# Editing a nanobody against Immunity protein 22

Immunity protein 22 from Eubacteriales presents a chemically mixed site, where acidic and basic side chains lie among aromatic and aliphatic ones. A binder must pack against the greasy patches while accommodating the charges beside them.

Target sequence, possibly one domain of the protein: MEEVITISNWFDGPLEGLAYYNGIVCIYERVFDEALDEYIDEYYLTPVTDNEKDEMMSEWREWCNAYSNNDTDSYYKAHLKERAIDRVLINSEFRRTYRKKAKFDGRFEKGFIPVGYYVEWYD

Starting nanobody: QVQLVESGGGLVQAGGSLRLSCTASGYNVRRLDLAWYRQAPGKERELVAAIINRRKKKYADSVKGRFTISRDNTKNTVSLQMDSLKPEDTAVYYCNAVLELFGGELKYEFWGQGTQVTVSS

This is the structural model for those sequences.
Amino acid sequence: MEEVITISNWFDGPLEGLAYYNGIVCIYERVFDEALDEYIDEYYLTPVTDNEKDEMMSEWREWCNAYSNNDTDSYYKAHLKERAIDRVLINSEFRRTYRKKAKFDGRFEKGFIPVGYYVEWYD
Amino acid sequence: QVQLVESGGGLVQAGGSLRLSCTASGYNVRRLDLAWYRQAPGKERELVAAIINRRKKKYADSVKGRFTISRDNTKNTVSLQMDSLKPEDTAVYYCNAVLELFGGELKYEFWGQGTQVTVSS
Repeated sequence: MEEVITISNWFDGPLEGLAYYNGIVCIYERVFDEALDEYIDEYYLTPVTDNEKDEMMSEWREWCNAYSNNDTDSYYKAHLKERAIDRVLINSEFRRTYRKKAKFDGRFEKGFIPVGYYVEWYD
Repeated sequence: QVQLVESGGGLVQAGGSLRLSCTASGYNVRRLDLAWYRQAPGKERELVAAIINRRKKKYADSVKGRFTISRDNTKNTVSLQMDSLKPEDTAVYYCNAVLELFGGELKYEFWGQGTQVTVSS
């Protein structure tokens, strides 16, 4: 079981965010199966650089702070242009390194903030 | 700050085709729920086609099989291919985008100015 660090989007389960894979921080991105017209429980995993992680975590802390202060408009105003995760995902299809099945377990609080939220990556 | 600009409207004969395009600025379309709406004179605005949850496509019954919504993440556009056009498709067509993050905890809606489509008999 590896830590889920962020949940940047959600639809009947995590769609994207940051998590550990074999001790490496990766973006996880849920696979959409065009033939089934459904999200499936498989994820692309893209290792991120330290600079990319730092940017994403800074933006994530802003979300957490804005949410806890009941001031989500401040997050919207700061990140309407482009989030760091969006920039990497748009330009990084060739950077997708792994594709794994996932089983998520544990807890997250309101605002999709992980509190002991974990993932098992498998084949 | 998200701005949507439609293009590709015009006059076309029944049975013809048009391709509408909507270019977004201020946010990436891959992260948006995207839709086309239309409004005919004297009628309420109605949904035509949507890409919901970034991938799922939905169509009004009146356009199924004739219209196709698509997204181009590189050009940051959403398009509506309209084939086998009928006079009842005459309307102003609006591009719509919804930014929904964190399971709906952050949700904002944006509209374009509209583009006229006129289908003559």

Numbering runs sequentially along each chain, not by an antibody scheme. Every structure and binding effect described here is computed rather than measured. Each trial edits the baseline, the best design so far.

## Trial 1: R54K

The edit is R to K at position 54 in CDR2, where arginine forms a salt bridge with the target's E16. Predicted binding is essentially unchanged, and the baseline stays. Lysine loses the bridge and only grazes the target's N9, L15 and Y39, suggesting that this ion pair contributes little overall.

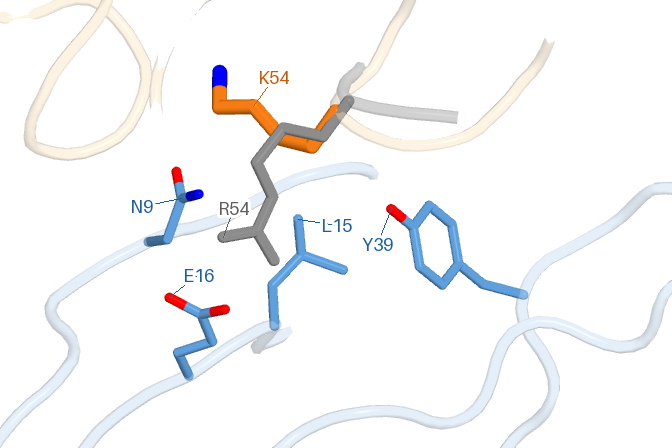
R54K near target N9, L15, E16 and Y39, with the old side chain gray, the new one orange and target residues blue. Only one of the repeated predictions is pictured each time, with dashes for its possible hydrogen bonds; only those that persist from model to model count as bonds in the text.

## Trial 2: R30K, R55F, E105A

The edits are R to K at position 30, R to F at 55 and E to A at 105. In CDR1, R30 rests on the target's L89 and I90. R55 in CDR2 lies against target F32 and Y39 and pairs with E34, while E105 in CDR3 brushes target Y67.

Computed binding goes down, and the edits are dropped. No reliable pose emerges, so the contacts cannot identify a cause.

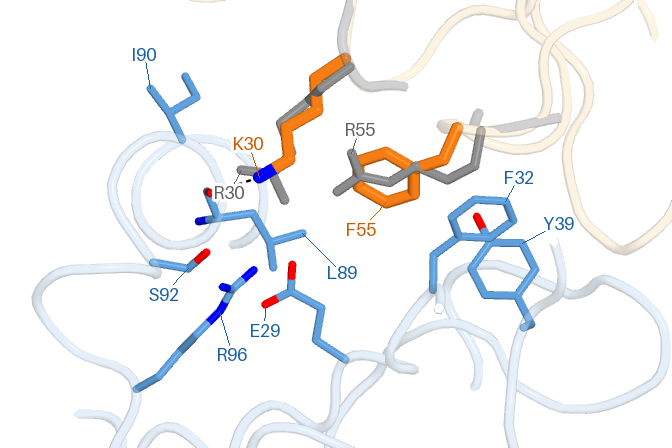
R30K and R55F, with target residues including F32, Y39, L89 and I90.

## Trial 3: R55Y, L101M, F102M

This trial changes R to Y at position 55, L to M at 101 and F to M at 102. R55 touches the target's F32, E34 and Y39. In CDR3, L101 has no stable partner and F102 meets target W63 and Y75.

The variant performs about as well as the baseline in silico and is not kept. Y55 retains the aromatic contacts without the salt bridge. M101 reaches target Y75 and Y76, and M102 adds W60 to its partners. More contact need not mean better predicted binding.

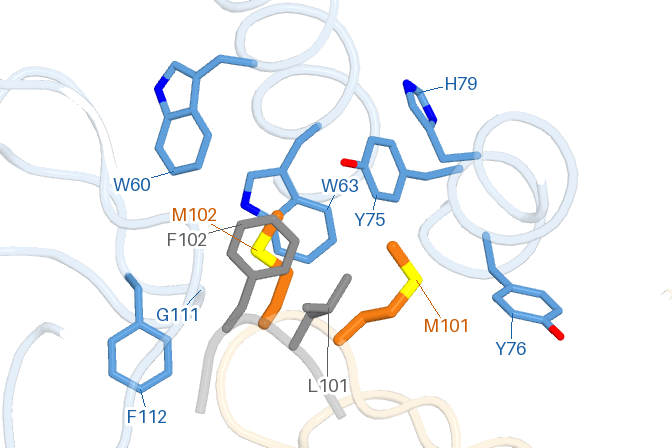
F102M and L101M, with target residues including W60, W63, Y75 and Y76.

## Trial 4: R54L

The edit is R to L at position 54, replacing the arginine paired with the target's E16. The modelled interface improves, making this the new baseline.

Leucine packs against target N9 and L15, and binder R31 gains a hydrogen bond to that same N9. A compact nonpolar side chain probably suits this spot better than arginine or lysine, whose charges are costly to remove from water.

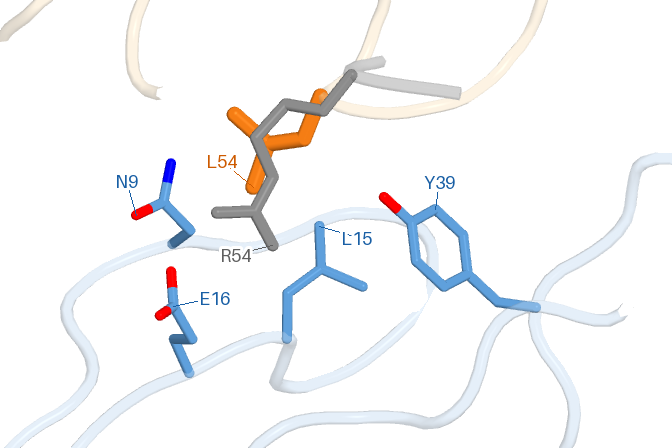
R54L beside target N9, L15, E16 and Y39.

## Trial 5: R31H, R55Y

The edits are R to H at position 31 and R to Y at 55. In CDR1, R31 hydrogen-bonds to the target's N9 and bridges to E16 and D86, but lies near the positive R83. R55 still meets target F32, E34 and Y39.

Predicted binding is greatly reduced, with no dependable pose, and both edits are discarded. Y55 was tolerated in trial 3, which casts suspicion on H31 without proving it responsible.

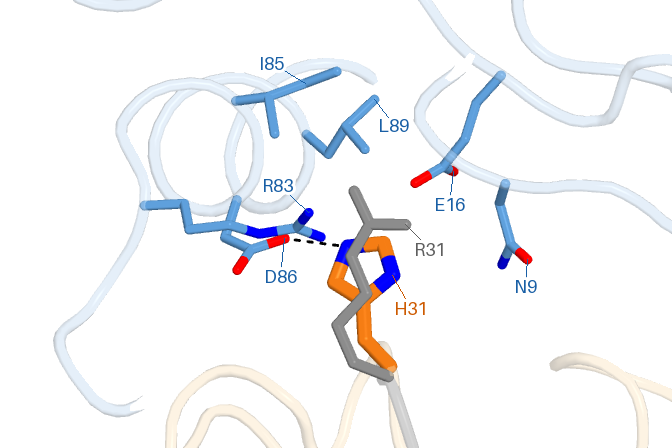
R31H, with target residues including N9, E16, R83 and D86.

## Trial 6: L106G

Changing L to G at position 106 removes a CDR3 side chain that rests on the target's T72. Computed binding holds roughly level, so leucine stays. Glycine makes no lasting contact, while binder F102 trades target Y67 and Y75 for F112. The T72 contact appears dispensable, or these shifts offset its loss.

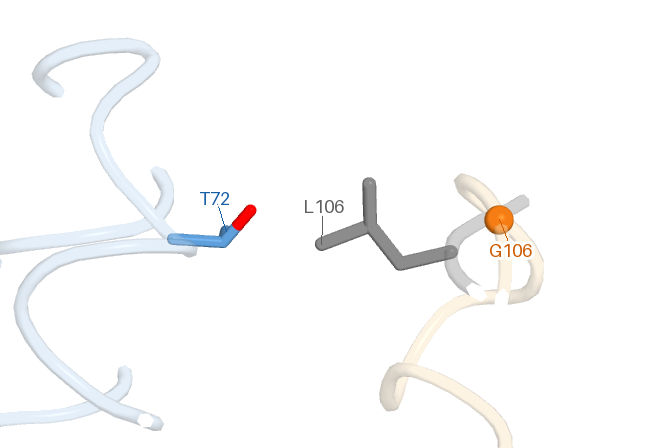
L106G next to target T72.

## Trial 7: R31N, R55H, E105L

The edits are R to N at position 31, R to H at 55 and E to L at 105. R31 sits among the target's N9, E16, R83 and D86, and R55 meets F32, E34 and Y39. In this baseline, E105 forms a salt bridge with target K110.

The variant outperforms the baseline in silico by a wide margin and replaces it. N31 hydrogen-bonds to target N9 and R83, H55 keeps the packing on F32 and Y39, and L105 settles against Y67. All the edited positions give up their salt bridges. Replacing repulsion from R83 with a hydrogen bond may help, but no edit can be credited alone.

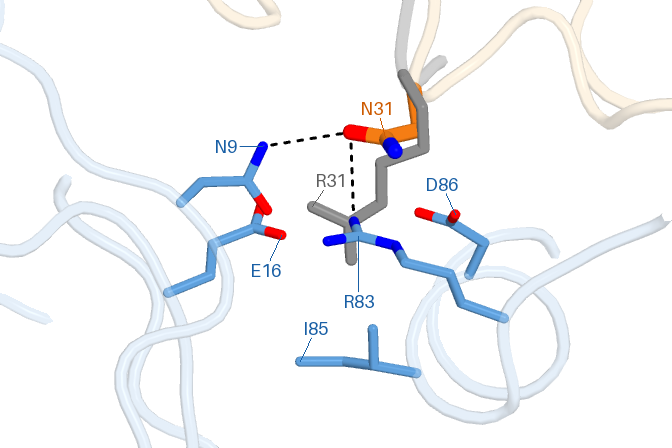
R31N amid target N9, E16, R83, I85 and D86.

## Trial 8: N28T, Y108M

This trial changes N to T at position 28 and Y to M at 108. N28 in CDR1 hydrogen-bonds to the target's E82 and touches D86 and I90, while Y108 in CDR3 lies on target Y76.

Computed binding goes up, and both edits join the baseline. T28 bonds to target E82 through its backbone, and M108 rests on K77. Binder F102 and L106 now cover target Y76, and binder L99 reaches target L80. The gain could come from CDR1, the repacking of CDR3, or both.

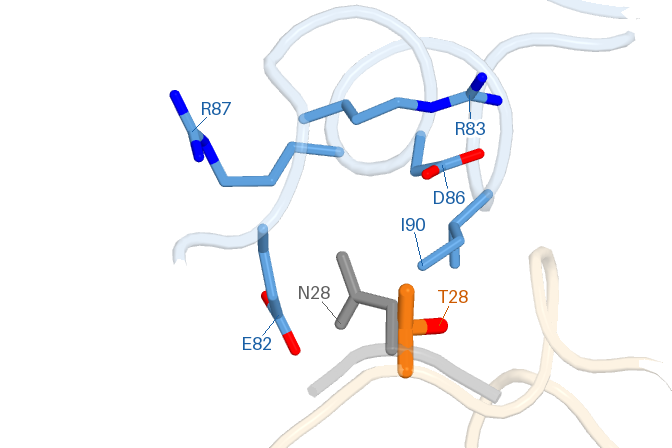
N28T, with target residues including E82, D86 and I90.

## Trial 9: N31R, L32D, L54R

The edits are N to R at position 31, L to D at 32 and L to R at 54. N31 contacts the target's N9 and R83, L32 has no steady partner, and L54 lies against target N9, L15 and E16.

The modelled interface deteriorates sharply, so the baseline stands. R31 pairs with target D86 but again neighbors R83, R54 pairs with E16, and D32 finds no partner. The pose shifts, and binder Y27 and T28 lose contacts around target L80 and E82. The restored salt bridges apparently cannot offset the disruption.

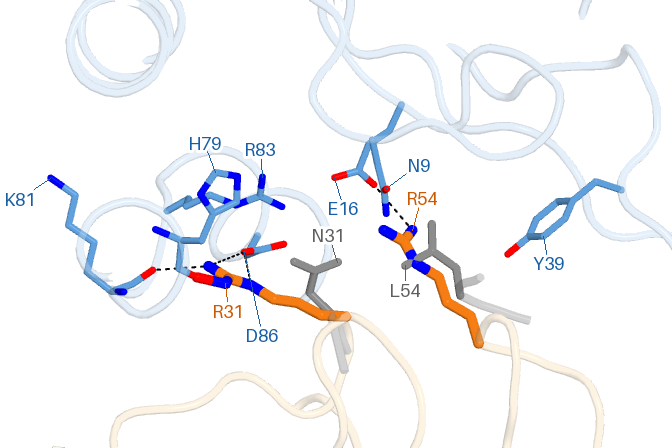
N31R and L54R, with target residues including E16, R83 and D86.

## Trial 10: L54R

Here L to R at position 54 is made alone, removing the leucine that meets the target's N9, L15 and E16. Predicted binding is again greatly reduced, and leucine stays.

Arginine bridges to target E16 but approaches the like-charged R83, and binder Y27 and T28 lose their hold on target E82. Lost packing and repulsion likely outweigh the ion pair. This edit alone could account for trial 9.

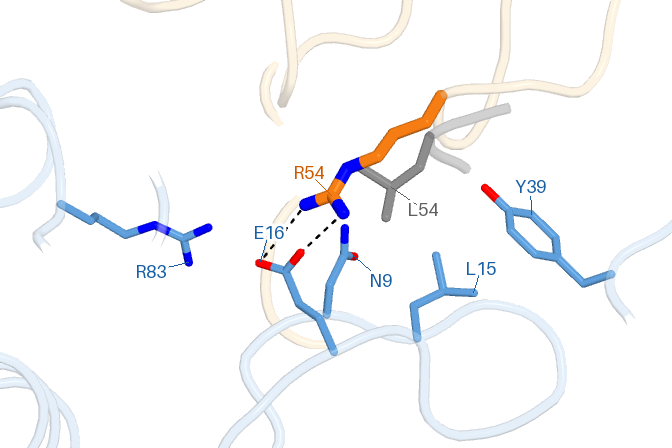
L54R among target N9, L15, E16, Y39 and R83.

## Trial 11: Y27F, G103D

The edits are Y to F at position 27 and G to D at 103. Y27 in CDR1 spans the target's L80, K81 and E82, while G103 in CDR3 skims G111 and F112.

The variant underperforms in silico and is set aside. F27 keeps only target L80, and D103 has no stable contact. Neighboring binder T28 rearranges its hydrogen bonds and leaves target D86. Either edit could be responsible.

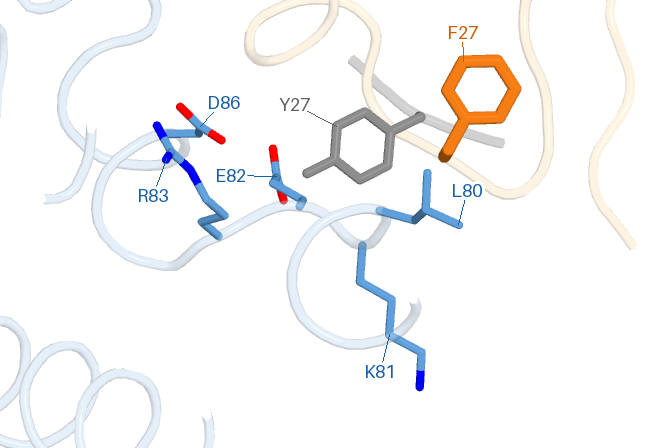
Y27F, with target residues including L80, K81 and E82.

## Trial 12: R30Y, L101I

This trial changes R to Y at position 30 and L to I at 101. R30 now bridges to the target's E16 and D86 and packs on L89 and I90, despite lying near R83. L101 only grazes that arginine.

Computed binding goes down steeply, and neither edit is kept. Y30 preserves the packing and hydrogen-bonds to target E16, but cannot form salt bridges. I101 reaches target Y75 and Y76, while binder Y27 and T28 lose contacts with target E82. The missing charge is a plausible cause, though it is not isolated.

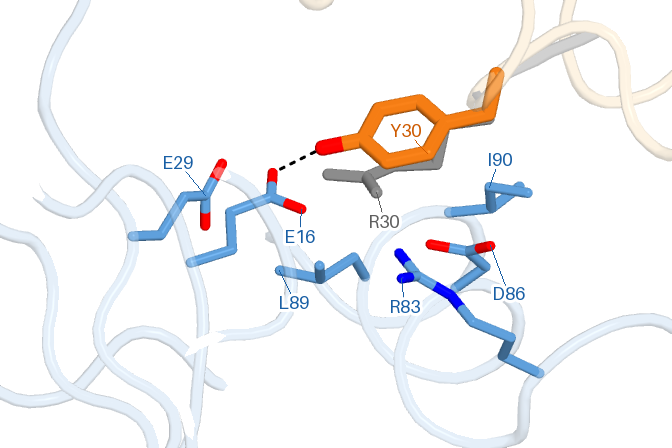
R30Y, with target residues including E16, D86, L89 and I90.

## Trial 13: Y27F

The only edit is Y to F at position 27, removing the hydroxyl from the ring that spans the target's L80, K81 and E82. The modelled interface deteriorates, so tyrosine stays.

F27 again touches only target L80, and binder N31 trades its bond to target N9 for one to D86. The hydroxyl probably helps seat CDR1 against this polar loop. Its loss is enough to explain trial 11.

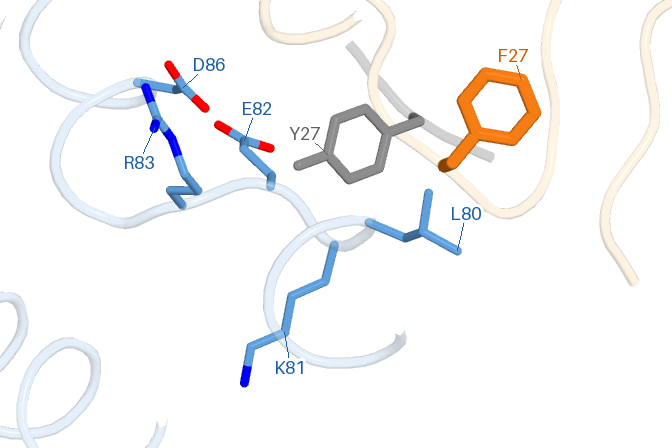
Y27F beside target L80, K81, E82, R83 and D86.

## Trial 14: L105E

The edit is L to E at position 105, where leucine contacts the target's W63, Y67 and K110. Predicted binding is about the same, and the baseline remains. Glutamate still meets W63 and K110 but leaves Y67. This tolerance suggests that the gain in trial 7 came mainly from position 31, position 55 or both.

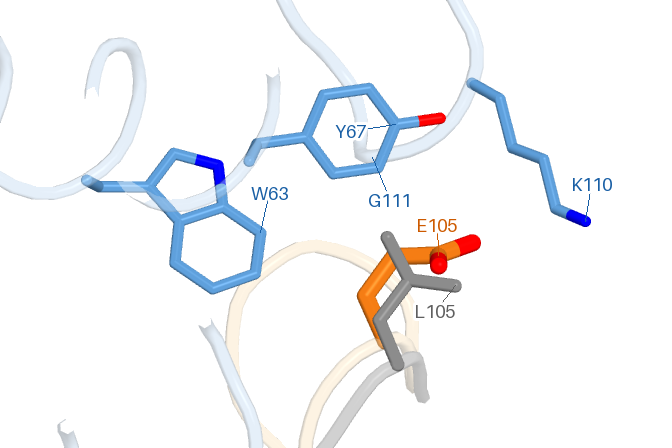
L105E near target W63, Y67, K110 and G111.

## Trial 15: H55F

Changing H to F at position 55 replaces the ring lying against the target's F32 and Y39. Computed binding barely moves, and histidine is retained. Phenylalanine makes the same contacts, so the ring's packing seems to matter more than its polarity.

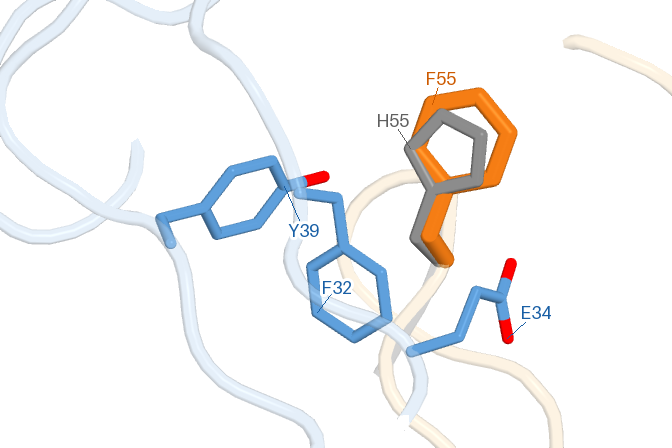
H55F with target F32, E34 and Y39.

## Trial 16: T28N, N31S, L54R

The edits are T to N at position 28, N to S at 31 and L to R at 54. T28 holds the target's E82 and D86, N31 meets N9 and R83, and L54 covers N9, L15 and E16.

The variant underperforms badly in silico and is dropped. N28 loses target E82, S31 bonds to R83 and D86, and R54 again sits near both E16 and R83. Since R54 alone causes a large predicted loss, the other edits cannot be judged.

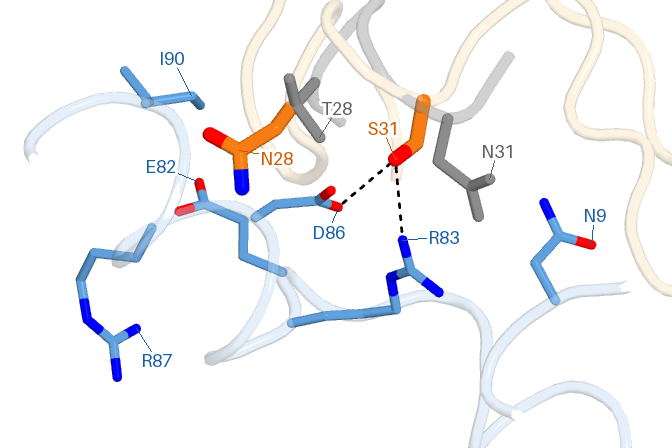
T28N and N31S, with target residues including N9, E82, R83 and D86.

## Trial 17: N31S, L54R, E100N

This trial changes N to S at position 31, L to R at 54 and E to N at 100. N31 and L54 contact the target's N9 and its surroundings, while E100 in CDR3 has no steady partner.

Predicted binding is severely reduced, leaving the baseline in place. The pose shifts, S31 bonds to target D86, and N100 only brushes N9. R54 pairs with target E16 close to R83 and is again the likeliest cause.

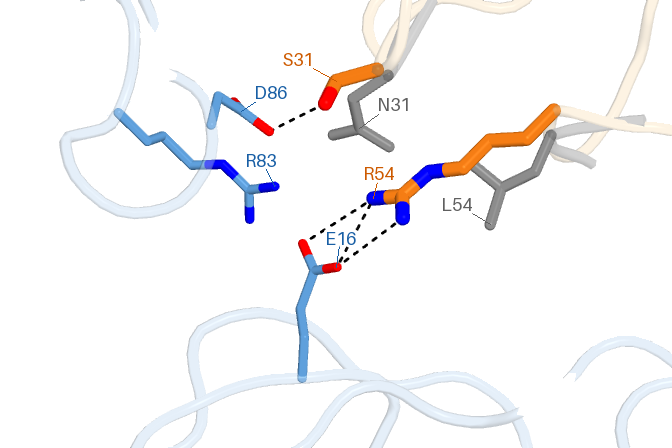
L54R and N31S near target E16, R83 and D86, with the old binder laid onto the new pose.

## The resulting design

The best design comes from trial 8 and carries N28T, R31N, R54L, R55H, E105L and Y108M. Its modelled interface is confident, and predicted binding is greatly improved over the start.

Final sequence: QVQLVESGGGLVQAGGSLRLSCTASGYTVRNLDLAWYRQAPGKERELVAAIINLHKKKYADSVKGRFTISRDNTKNTVSLQMDSLKPEDTAVYYCNAVLELFGGLLKMEFWGQGTQVTVSS

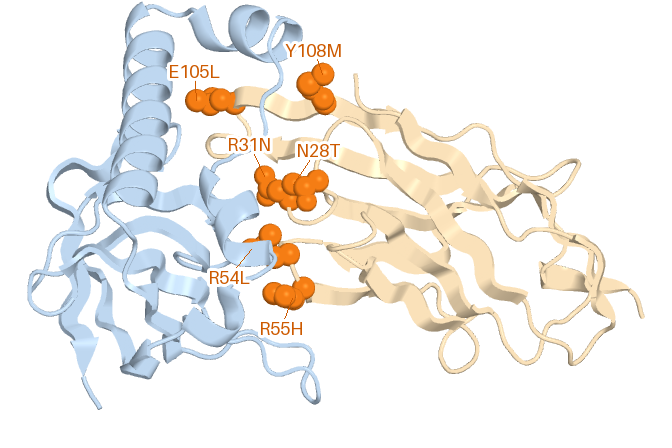
The final complex, with the target pale blue, the binder pale orange and side chains that differ from the start as orange spheres.

## What this target wants

The clearest predicted preferences are leucine at binder position 54, against target N9, L15 and E16, and tyrosine at 27, along the target's L80 to E82 loop. With less certainty, since these were never edited alone, the predictions favor threonine at 28 beside target E82, arginine at 30 bridging E16 and D86, and a neutral asparagine at 31 between N9 and R83.

At binder position 55, histidine or phenylalanine serves against target F32 and Y39. CDR3 supplies mostly hydrophobic packing, with L99, F102, L106 and M108 covering target W63, Y76, K77 and L80, while position 105 accepts leucine or glutamate.

The predictions argue against arginine at 54, phenylalanine at 27 and, tentatively, histidine at 31 or replacing R30. At this site they favor a salt bridge only when it fits the surrounding packing and charges.